The target is the SCP domain-containing protein from a Verrucomicrobiales bacterium.

Target sequence: MGDNDKIAAKENVPDDERKGIQEVNEWRLLLGLNALIIDSKLCDASRGHSEDMERHKFFAHESPLAGKKTPWDRAANEGTKASGENIFMGSTLPAAANKGWFYSPGHHKNMFKGSHKQIGLGRYGRHWTQMFG

Starting nanobody, numbered sequentially along the chain: EVQLVESGGGLVQPGGSLRLSCAASGRTSDIYQMGWFRQAPGQEREFVALILRGVDFTDYSDSAKGRFTISRDNAKNTVYLQMNSLKPEDTGVYFCAADVDDGRDRFYWGQGTQVTVSS

In silico complex, binder last:
């Protein structure tokens, strides 16, 4: 938790993305799970996918754009690895995305998987992408 | 797997009101949010309002805040958009949308209902 504030400051993670990650970690700790460490490269991959979905008018884990098909491709393009992804459209508020995922069984399971160690969160417009590593 | 049918559009004078409805059918248990978008001719589709399932949470575009209210009736699998103080710039086709947690995160759209605010 405290290390993530330092990472976010150093890596210039936008405040709404930082707050969204903080909320997930607060929930994870209450459930007896490890806090996830911010990976700014997963944030970059997430924000890039959110931008692509907004600009290219699609909503899917698989991108139609060359070289960006899977969440794993997008993470690798940034020099990191992903093991899960959630996506959301509609609000600019991180709490909206997180609540939508929390109260959705498949998304909930992904957010609270015990094997995750890292997290990235990225917004563009009203699109959110959340990636785990 | 999820079908959405909008109704309630029409012609209204500026300052007037309309209530849109969106009935969801099919595998509705997988829906985790519903919302409204609109599209004027020659414009891109834009967000209007959303409502989450399972928690009391709504959000609105800046243009909708204070004038529009989204609500739901879970027993009927229906969401509503109450539109008050309508302006000519609200004219467009209003689409209901549902975001579905089915392992692929598919977003379903209705056919749209026309709203015309004539000045």
């Amino acid at each position: 938790m405290g290390d993530n504030d330092k990472i976010a400051a150093k890596e210039n993670v936008p405040d709404d993305e930082r707050k969204g990650i903080q909320e997930v970690n607060e929930w994870r700790l209450l459930l007896g799970l490890n806090a996830l460490i911010i990976d700014s490269k997963l944030c970059d991959a997430s924000r890039g996918h959110s931008e692509d979905m907004e600009r290219h008018k699609f909503f899917a884990h698989e991108s139609p754009l060359a070289g960006k098909k899977t969440p794993w491709d997008r993470a690798a393009n940034e020099g990191t690895k992903a093991s899960g992804e959630n996506i959301f459209m509609g609000s600019t508020l991180p709490a909206a995305a997180n609540k939508g995922w929390f109260y959705s069984p498949g998304h909930h399971k992904n957010m609270f998987k015990g094997s995750h160690k890292q997290i990235g969160l990225g917004r563009y417009g009203r699109h959110w992408t959340q990636m785990f590593g | 797997e999820v079908q959405l049918v909008e109704s309630g559009g029409g012609l209204v004078q500026p300052g007037g009101s309309l209530r849109l409805s969106c009935a969801a059918s099919g595998r509705t248990s997988d829906i985790y949010q519903m919302g409204w978008f609109r599209q004027a001719p020659g414009q891109e589709r834009e967000f209007v309002a959303l409502i989450l399932r399972g928690v009391d949470f709504t959000d609105y575009s800046d243009s909708a805040k204070g004038r529009f209210t989204i609500s739901r009736d879970n027993a009927k699998n229906t969401v509503y958009l109450q539109m008050n103080s309508l302006k000519p710039e609200d004219t467009g086709v209003y689409f209901c949308a549902a975001d579905v947690d089915d392992g692929r995160d598919r977003f379903y759209w209705g056919q749209g209902t026309q709203v015309t605010v004539s000045s």

All structures and outcomes here are computed predictions that have not been tested experimentally.

With p.Arg53Met and p.Asp101Gln, the binder is predicted to bind far worse than the starting design, which remains the current lead. In CDR3, Asp101 hydrogen-bonds to the target's Ser104 and the backbone of Gly106 and His107; glutamine keeps only the serine bond. Backbone amides often cradle a short carboxylate, so this loss probably outweighs that of CDR2 Arg53, which only grazes target Tyr103.

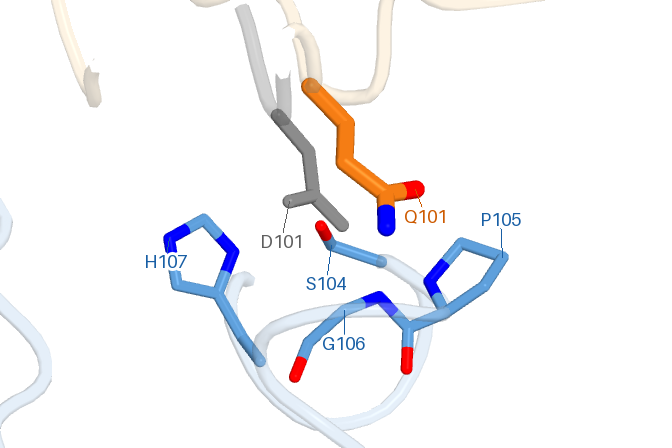
The p.Asp101Gln edit beside target Ser104, Pro105, Gly106 and His107, with the old side chain gray, the new one orange and target residues blue. Each close-up shows one of several predicted models, with close polar atoms joined by dashes; a bond that most other predictions lack is treated as absent in the text.

The p.Arg53Leu and p.Gly54Ser design is expected to bind less avidly than the current lead. Both CDR2 positions skim target Tyr103 beforehand, and only Ser54 does afterward. Binder Leu50 also slips off target Ser91, hinting at a small loop shift.

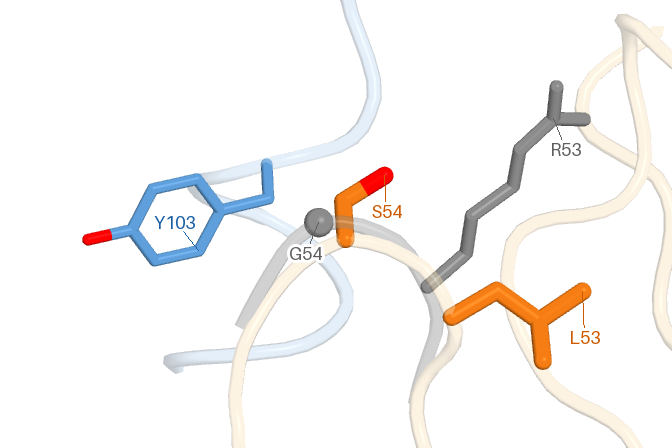
The p.Arg53Leu and p.Gly54Ser edits near target Tyr103.

Carrying p.Arg106Thr, the binder is predicted to attach more firmly, and this design becomes the current lead. Neither residue at this CDR3 position holds a steady target contact. Binder Val55 even leaves target Lys99, and binder Asp59 loses its salt bridge to target Arg126, so the contacts do not explain the gain.

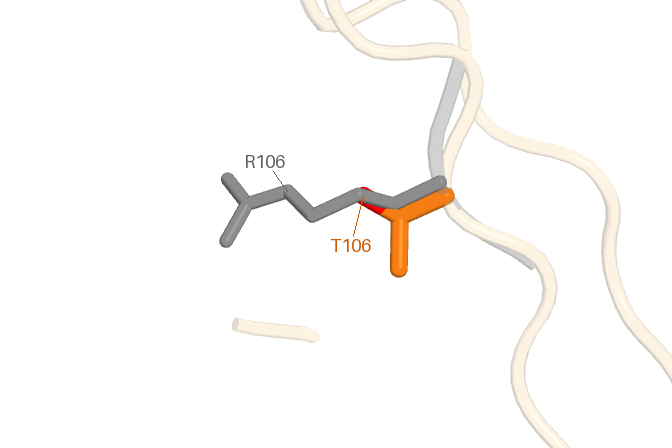
The p.Arg106Thr edit, with no target residue close enough to draw.

Combining p.Arg104His and p.Asp105Glu gives a weaker predicted binder than the current lead. Binder position 104 stays peripheral, but Asp105 hydrogen-bonds to target His61 and His107, and glutamate keeps the His107 bond while losing His61. The charge is unchanged, so the longer side chain may simply fit poorly between the histidines.

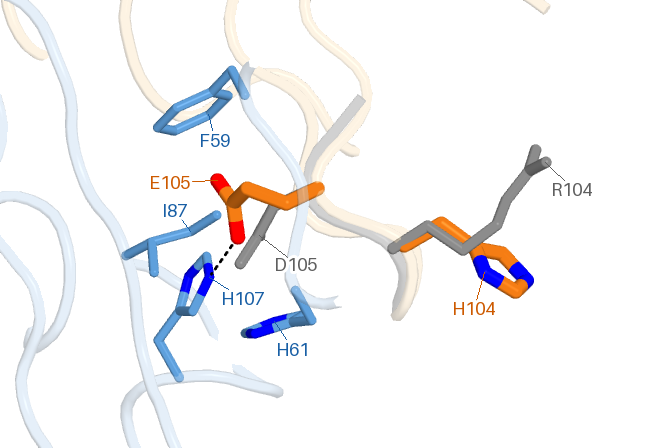
The p.Arg104His and p.Asp105Glu edits with target Phe59, His61, Ile87 and His107.

Modelled binding under p.Leu52Phe and p.Gly103Ser is greatly impaired. In CDR2, Phe52 meets the same target residues as leucine: Phe88, Lys99 and Gly100. However, binder Tyr32 loses target Phe88 and binder Leu50 loses target Ser91, suggesting that the ring crowds its neighbors. Ser103 in CDR3 merely brushes target His61, as glycine does, but could also contribute.

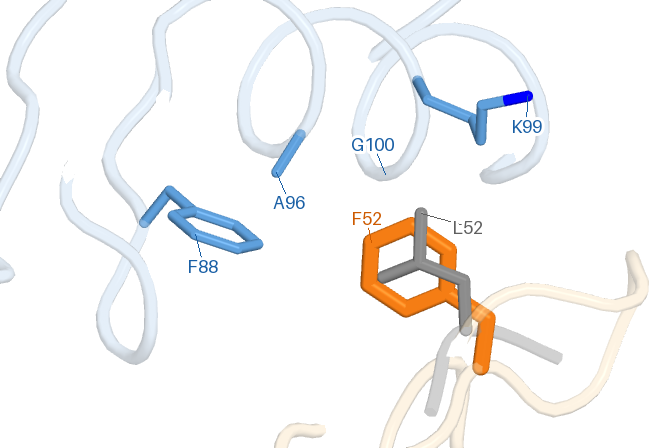
The p.Leu52Phe edit among target Phe88, Ala96, Lys99 and Gly100.

Following p.Asp101His and p.Gly103His, predicted affinity falls far below that of the current lead. Binder His101 hydrogen-bonds to target His107 but gives up aspartate's bonds to Ser104 and the Gly106 backbone. A bulky, largely neutral ring seems a poor substitute for the carboxylate. Binder His103 stays at the fringe of target His61.

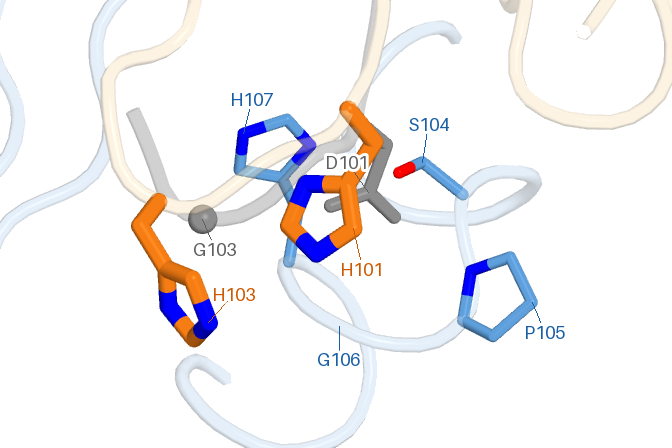
The p.Asp101His and p.Gly103His edits, with target Ser104, Pro105, Gly106 and His107.

With p.Leu50Met and p.Asp101Ser, the binder is predicted to bind worse. In CDR2, Leu50 lies against target Phe88, Gly90 and Ser91, whereas methionine retains only Gly90. Binder Ser101 still hydrogen-bonds to target Ser104 but loses Gly106 and His107. New contacts with target Met89 and Arg126 apparently do not compensate.

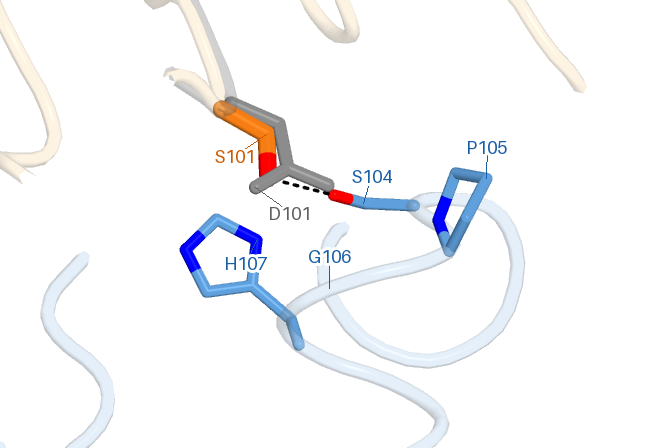
The p.Asp101Ser edit beside target Ser104, Pro105, Gly106 and His107.

The p.Val55Leu and p.Phe57Leu design is expected to bind far less avidly than the current lead. In CDR2, Val55 rests on target Tyr103, and Phe57 covers Ala96 and Lys99 of the same helical stretch. The edited binder has no reliable modelled placement. Both edits preserve hydrophobicity, which suggests that shape matters too.

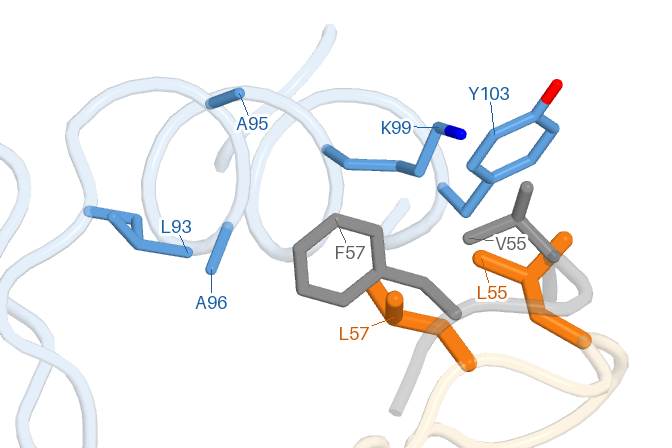
The p.Val55Leu and p.Phe57Leu edits with target Leu93, Ala95, Ala96, Lys99 and Tyr103.

Carrying p.Tyr32Trp and p.Leu50Lys, the binder is predicted to attach much less firmly. Tyr32 in CDR1 hydrogen-bonds to the target's Ile87 backbone and nestles among Phe88, Gly100, Ser104 and His107. Tryptophan is larger and lacks the hydroxyl, while lysine brings charge to Leu50's nonpolar contact with target Phe88. Either could explain why this design finds no dependable position on the target.

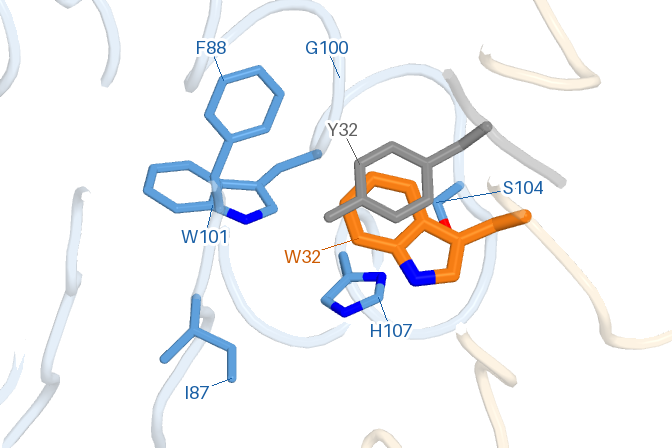
The p.Tyr32Trp edit among target Ile87, Phe88, Gly100, Trp101, Ser104 and His107.

As a variant of the current lead, p.Arg104Thr with p.Phe107Trp is a weaker predicted binder. Binder Thr104 stays marginal, and Trp107 in CDR3 contacts target Phe59 and Met89 just as phenylalanine does. The added bulk may displace other residues, since binder Asp105 packs less against target His61 and binder Tyr32 loses target Phe88.

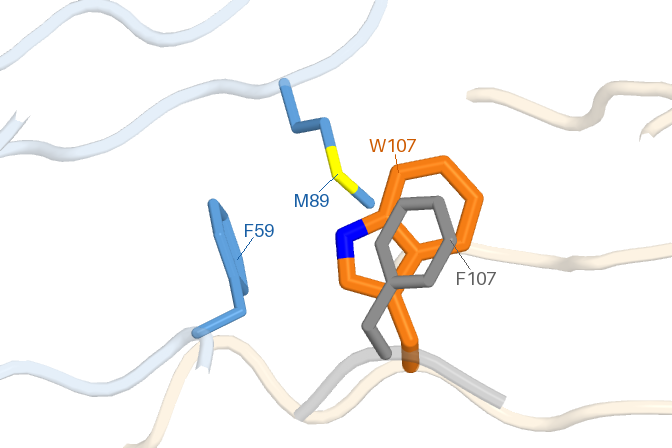
The p.Phe107Trp edit against target Phe59 and Met89.

Modelled binding under p.Asp105Phe is severely impaired. The ring touches target His61, Gly106 and His107 but cannot make aspartate's hydrogen bonds to the histidines. Packing by binder Tyr32, Leu50 and Phe57 also erodes. Because this edit stands alone, it is good evidence that the site prefers a compact polar partner to hydrophobic bulk.

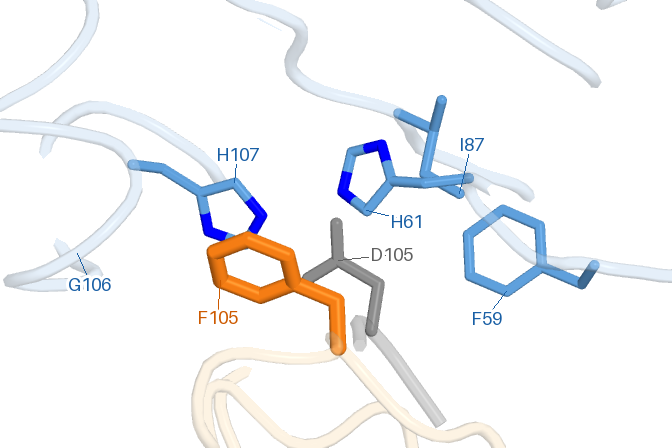
The p.Asp105Phe edit with target Phe59, His61, Ile87, Gly106 and His107.

Following p.Gly54Tyr and p.Arg104Lys, predicted affinity increases, and this design becomes the current lead. Binder Tyr54 only grazes target Tyr103, as glycine does, and Lys104 keeps arginine's positive charge and faint contact with target Ala60 and His61. The contacts do not explain the improvement, and neither edit can be credited alone.

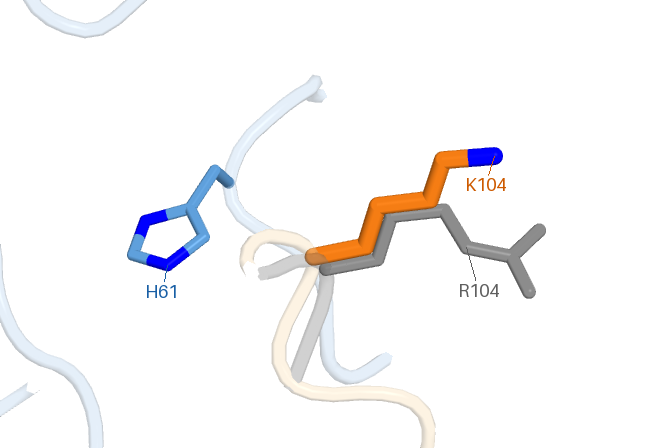
The p.Arg104Lys edit near target His61.

With p.Gly103Asp, the binder is predicted to bind worse than the current lead. Both residues just brush target His61, so the contacts offer no explanation. Glycine may permit a CDR3 backbone shape that side chains disfavor, which would also fit the serine and histidine designs.

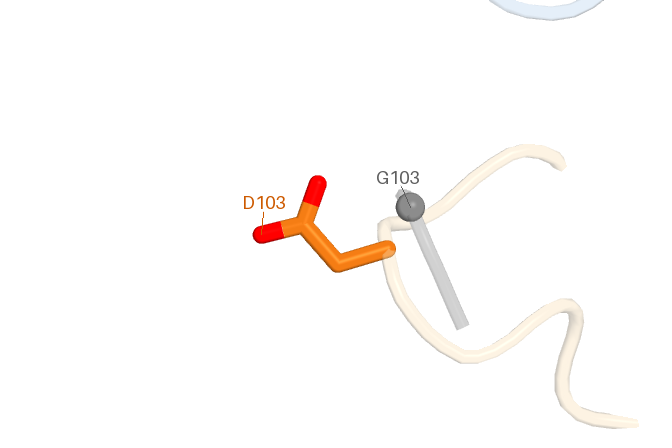
The p.Gly103Asp edit, with no target residue close enough to draw.

The p.Leu52His and p.Asp99Thr design is expected to bind far less avidly. Binder Thr99 in CDR3 keeps aspartate's contact with target Phe59, but His52 retains only Phe88, losing Lys99 and Gly100. Binder Tyr32 and Gln33 also come away from target Phe88. As with phenylalanine, a ring at position 52 seems to unsettle packing that leucine supports.

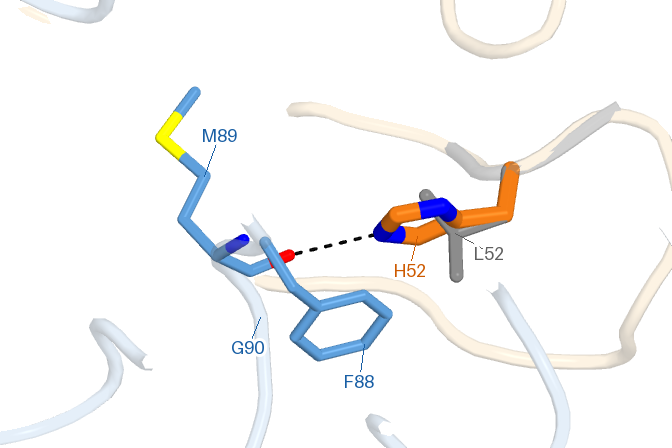
The p.Leu52His edit with target Phe88, Met89 and Gly90, with the old binder laid onto the new pose.

Carrying p.Asp99Gln and p.Phe107Leu, the binder is predicted to attach more firmly, and this design becomes the current lead. Binder Gln99 keeps target Phe59, adds packing against Met89 and hydrogen-bonds to its backbone. Its longer, neutral side chain plausibly suits this nonpolar patch and exposed strand edge. Binder Leu107 preserves phenylalanine's contacts with the same residues and may make room, though the edits are not tested separately.

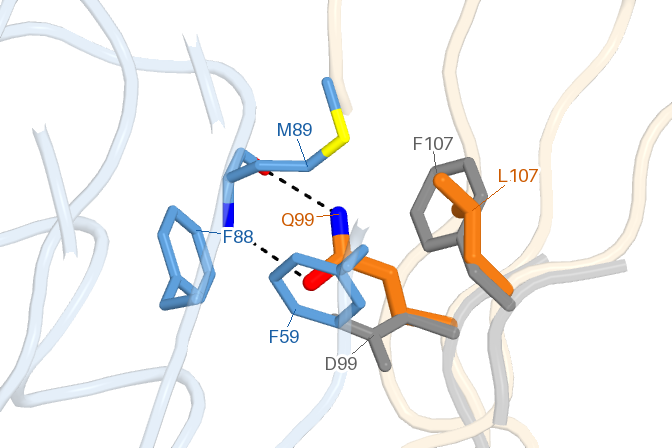
The p.Asp99Gln and p.Phe107Leu edits with target Phe59, Phe88 and Met89.

Combining p.Tyr54Asn and p.Phe57Tyr gives a predicted binder about as effective as the current lead, which stays in place. Binder Asn54 gains a hydrogen bond to the target's Tyr103 backbone, while Tyr57 keeps Ala96 and Lys99 but loses Ala95. Binder Leu52 and Asp59 lose packing on target Phe88 and Leu93, respectively, so gains and losses may cancel.

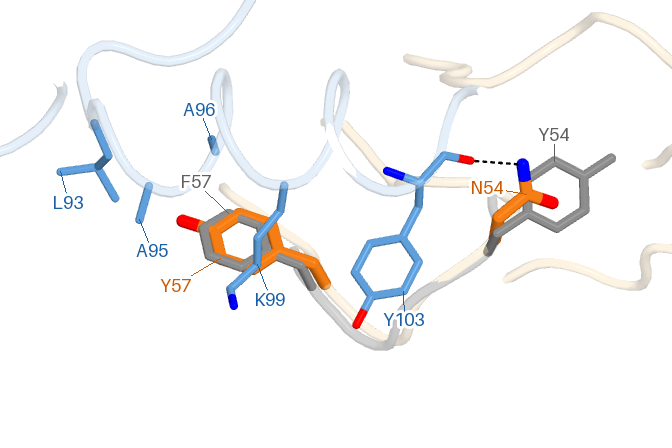
The p.Tyr54Asn and p.Phe57Tyr edits with target Leu93, Ala95, Ala96, Lys99 and Tyr103.

Modelled binding under p.Phe57Lys and p.Gly103Lys is greatly impaired. Of phenylalanine's target partners Ala95, Ala96 and Lys99, lysine keeps only Ala96. It offers no flat surface to the helix and may be repelled by target Lys99. Binder Lys103 remains marginal to target His61, but replaces the glycine that CDR3 appears to prefer.

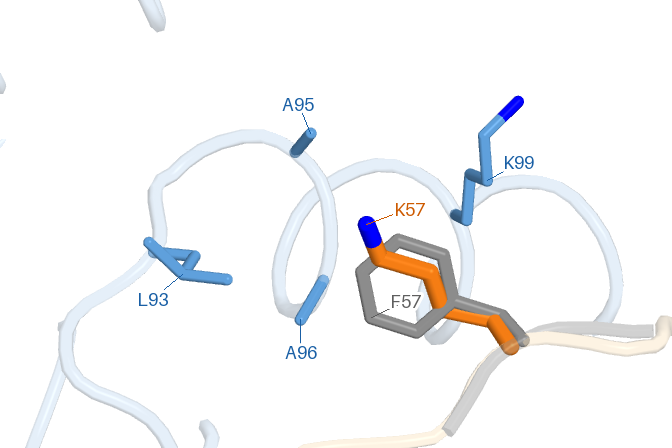
The p.Phe57Lys edit beside target Leu93, Ala95, Ala96 and Lys99.

Following p.Phe57Ser and p.Asp101Leu, predicted affinity drops far below that of the current lead, and no trustworthy binding arrangement emerges. Serine is probably too small to cover the target helix at Ala95, Ala96 and Lys99, and leucine cannot make aspartate's hydrogen bonds to target Ser104 and Gly106.

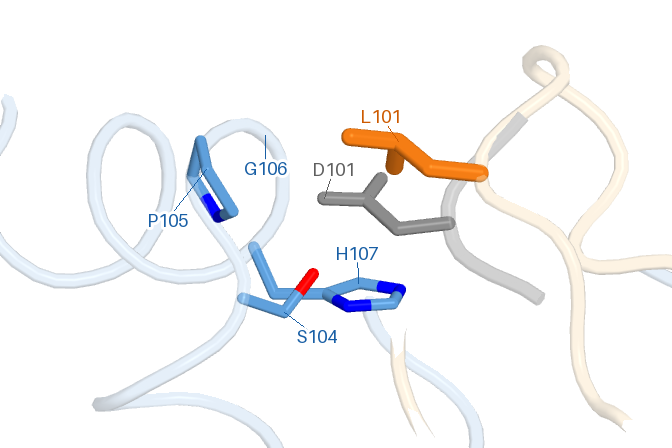
The p.Asp101Leu edit beside target Ser104, Pro105, Gly106 and His107.

The best design overall carries p.Gly54Tyr, p.Asp99Gln, p.Arg104Lys, p.Arg106Thr and p.Phe107Leu. It is predicted to bind far better than the starting nanobody, with a confidently modelled interface.

Final sequence: EVQLVESGGGLVQPGGSLRLSCAASGRTSDIYQMGWFRQAPGQEREFVALILRYVDFTDYSDSAKGRFTISRDNAKNTVYLQMNSLKPEDTGVYFCAAQVDDGKDTLYWGQGTQVTVSS

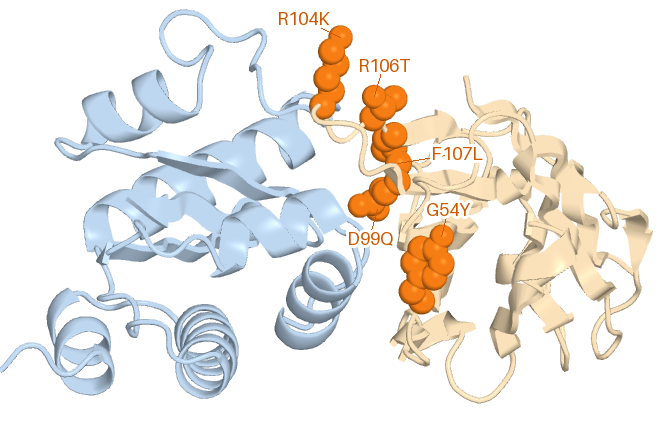
The final complex, with the target pale blue, the binder pale orange and side chains that differ from the start as orange spheres.

Against this target, the predictions favor close-fitting side chains around Phe88, supplied by binder Tyr32, Gln33, Leu50 and Leu52, and an aromatic ring at binder position 57 over the helix at Ala96 and Lys99. They favor short carboxylates at binder positions 101 and 105, the first facing target Ser104 and Gly106, the second between target His61 and His107. At target Phe59 and Met89, they prefer binder Gln99 paired with Leu107, adding a backbone hydrogen bond to nonpolar packing.

The predictions disfavor replacing either aspartate, putting rings at binder position 52, removing the ring at 57 or giving up Gly103, although much of this evidence comes from paired edits. A salt bridge from binder Asp59 to target Arg126 appears dispensable, since it returns in several designs with weaker predicted binding. Peripheral binder positions 54, 104 and 106 are worth varying, because computed gains arise there without new contacts.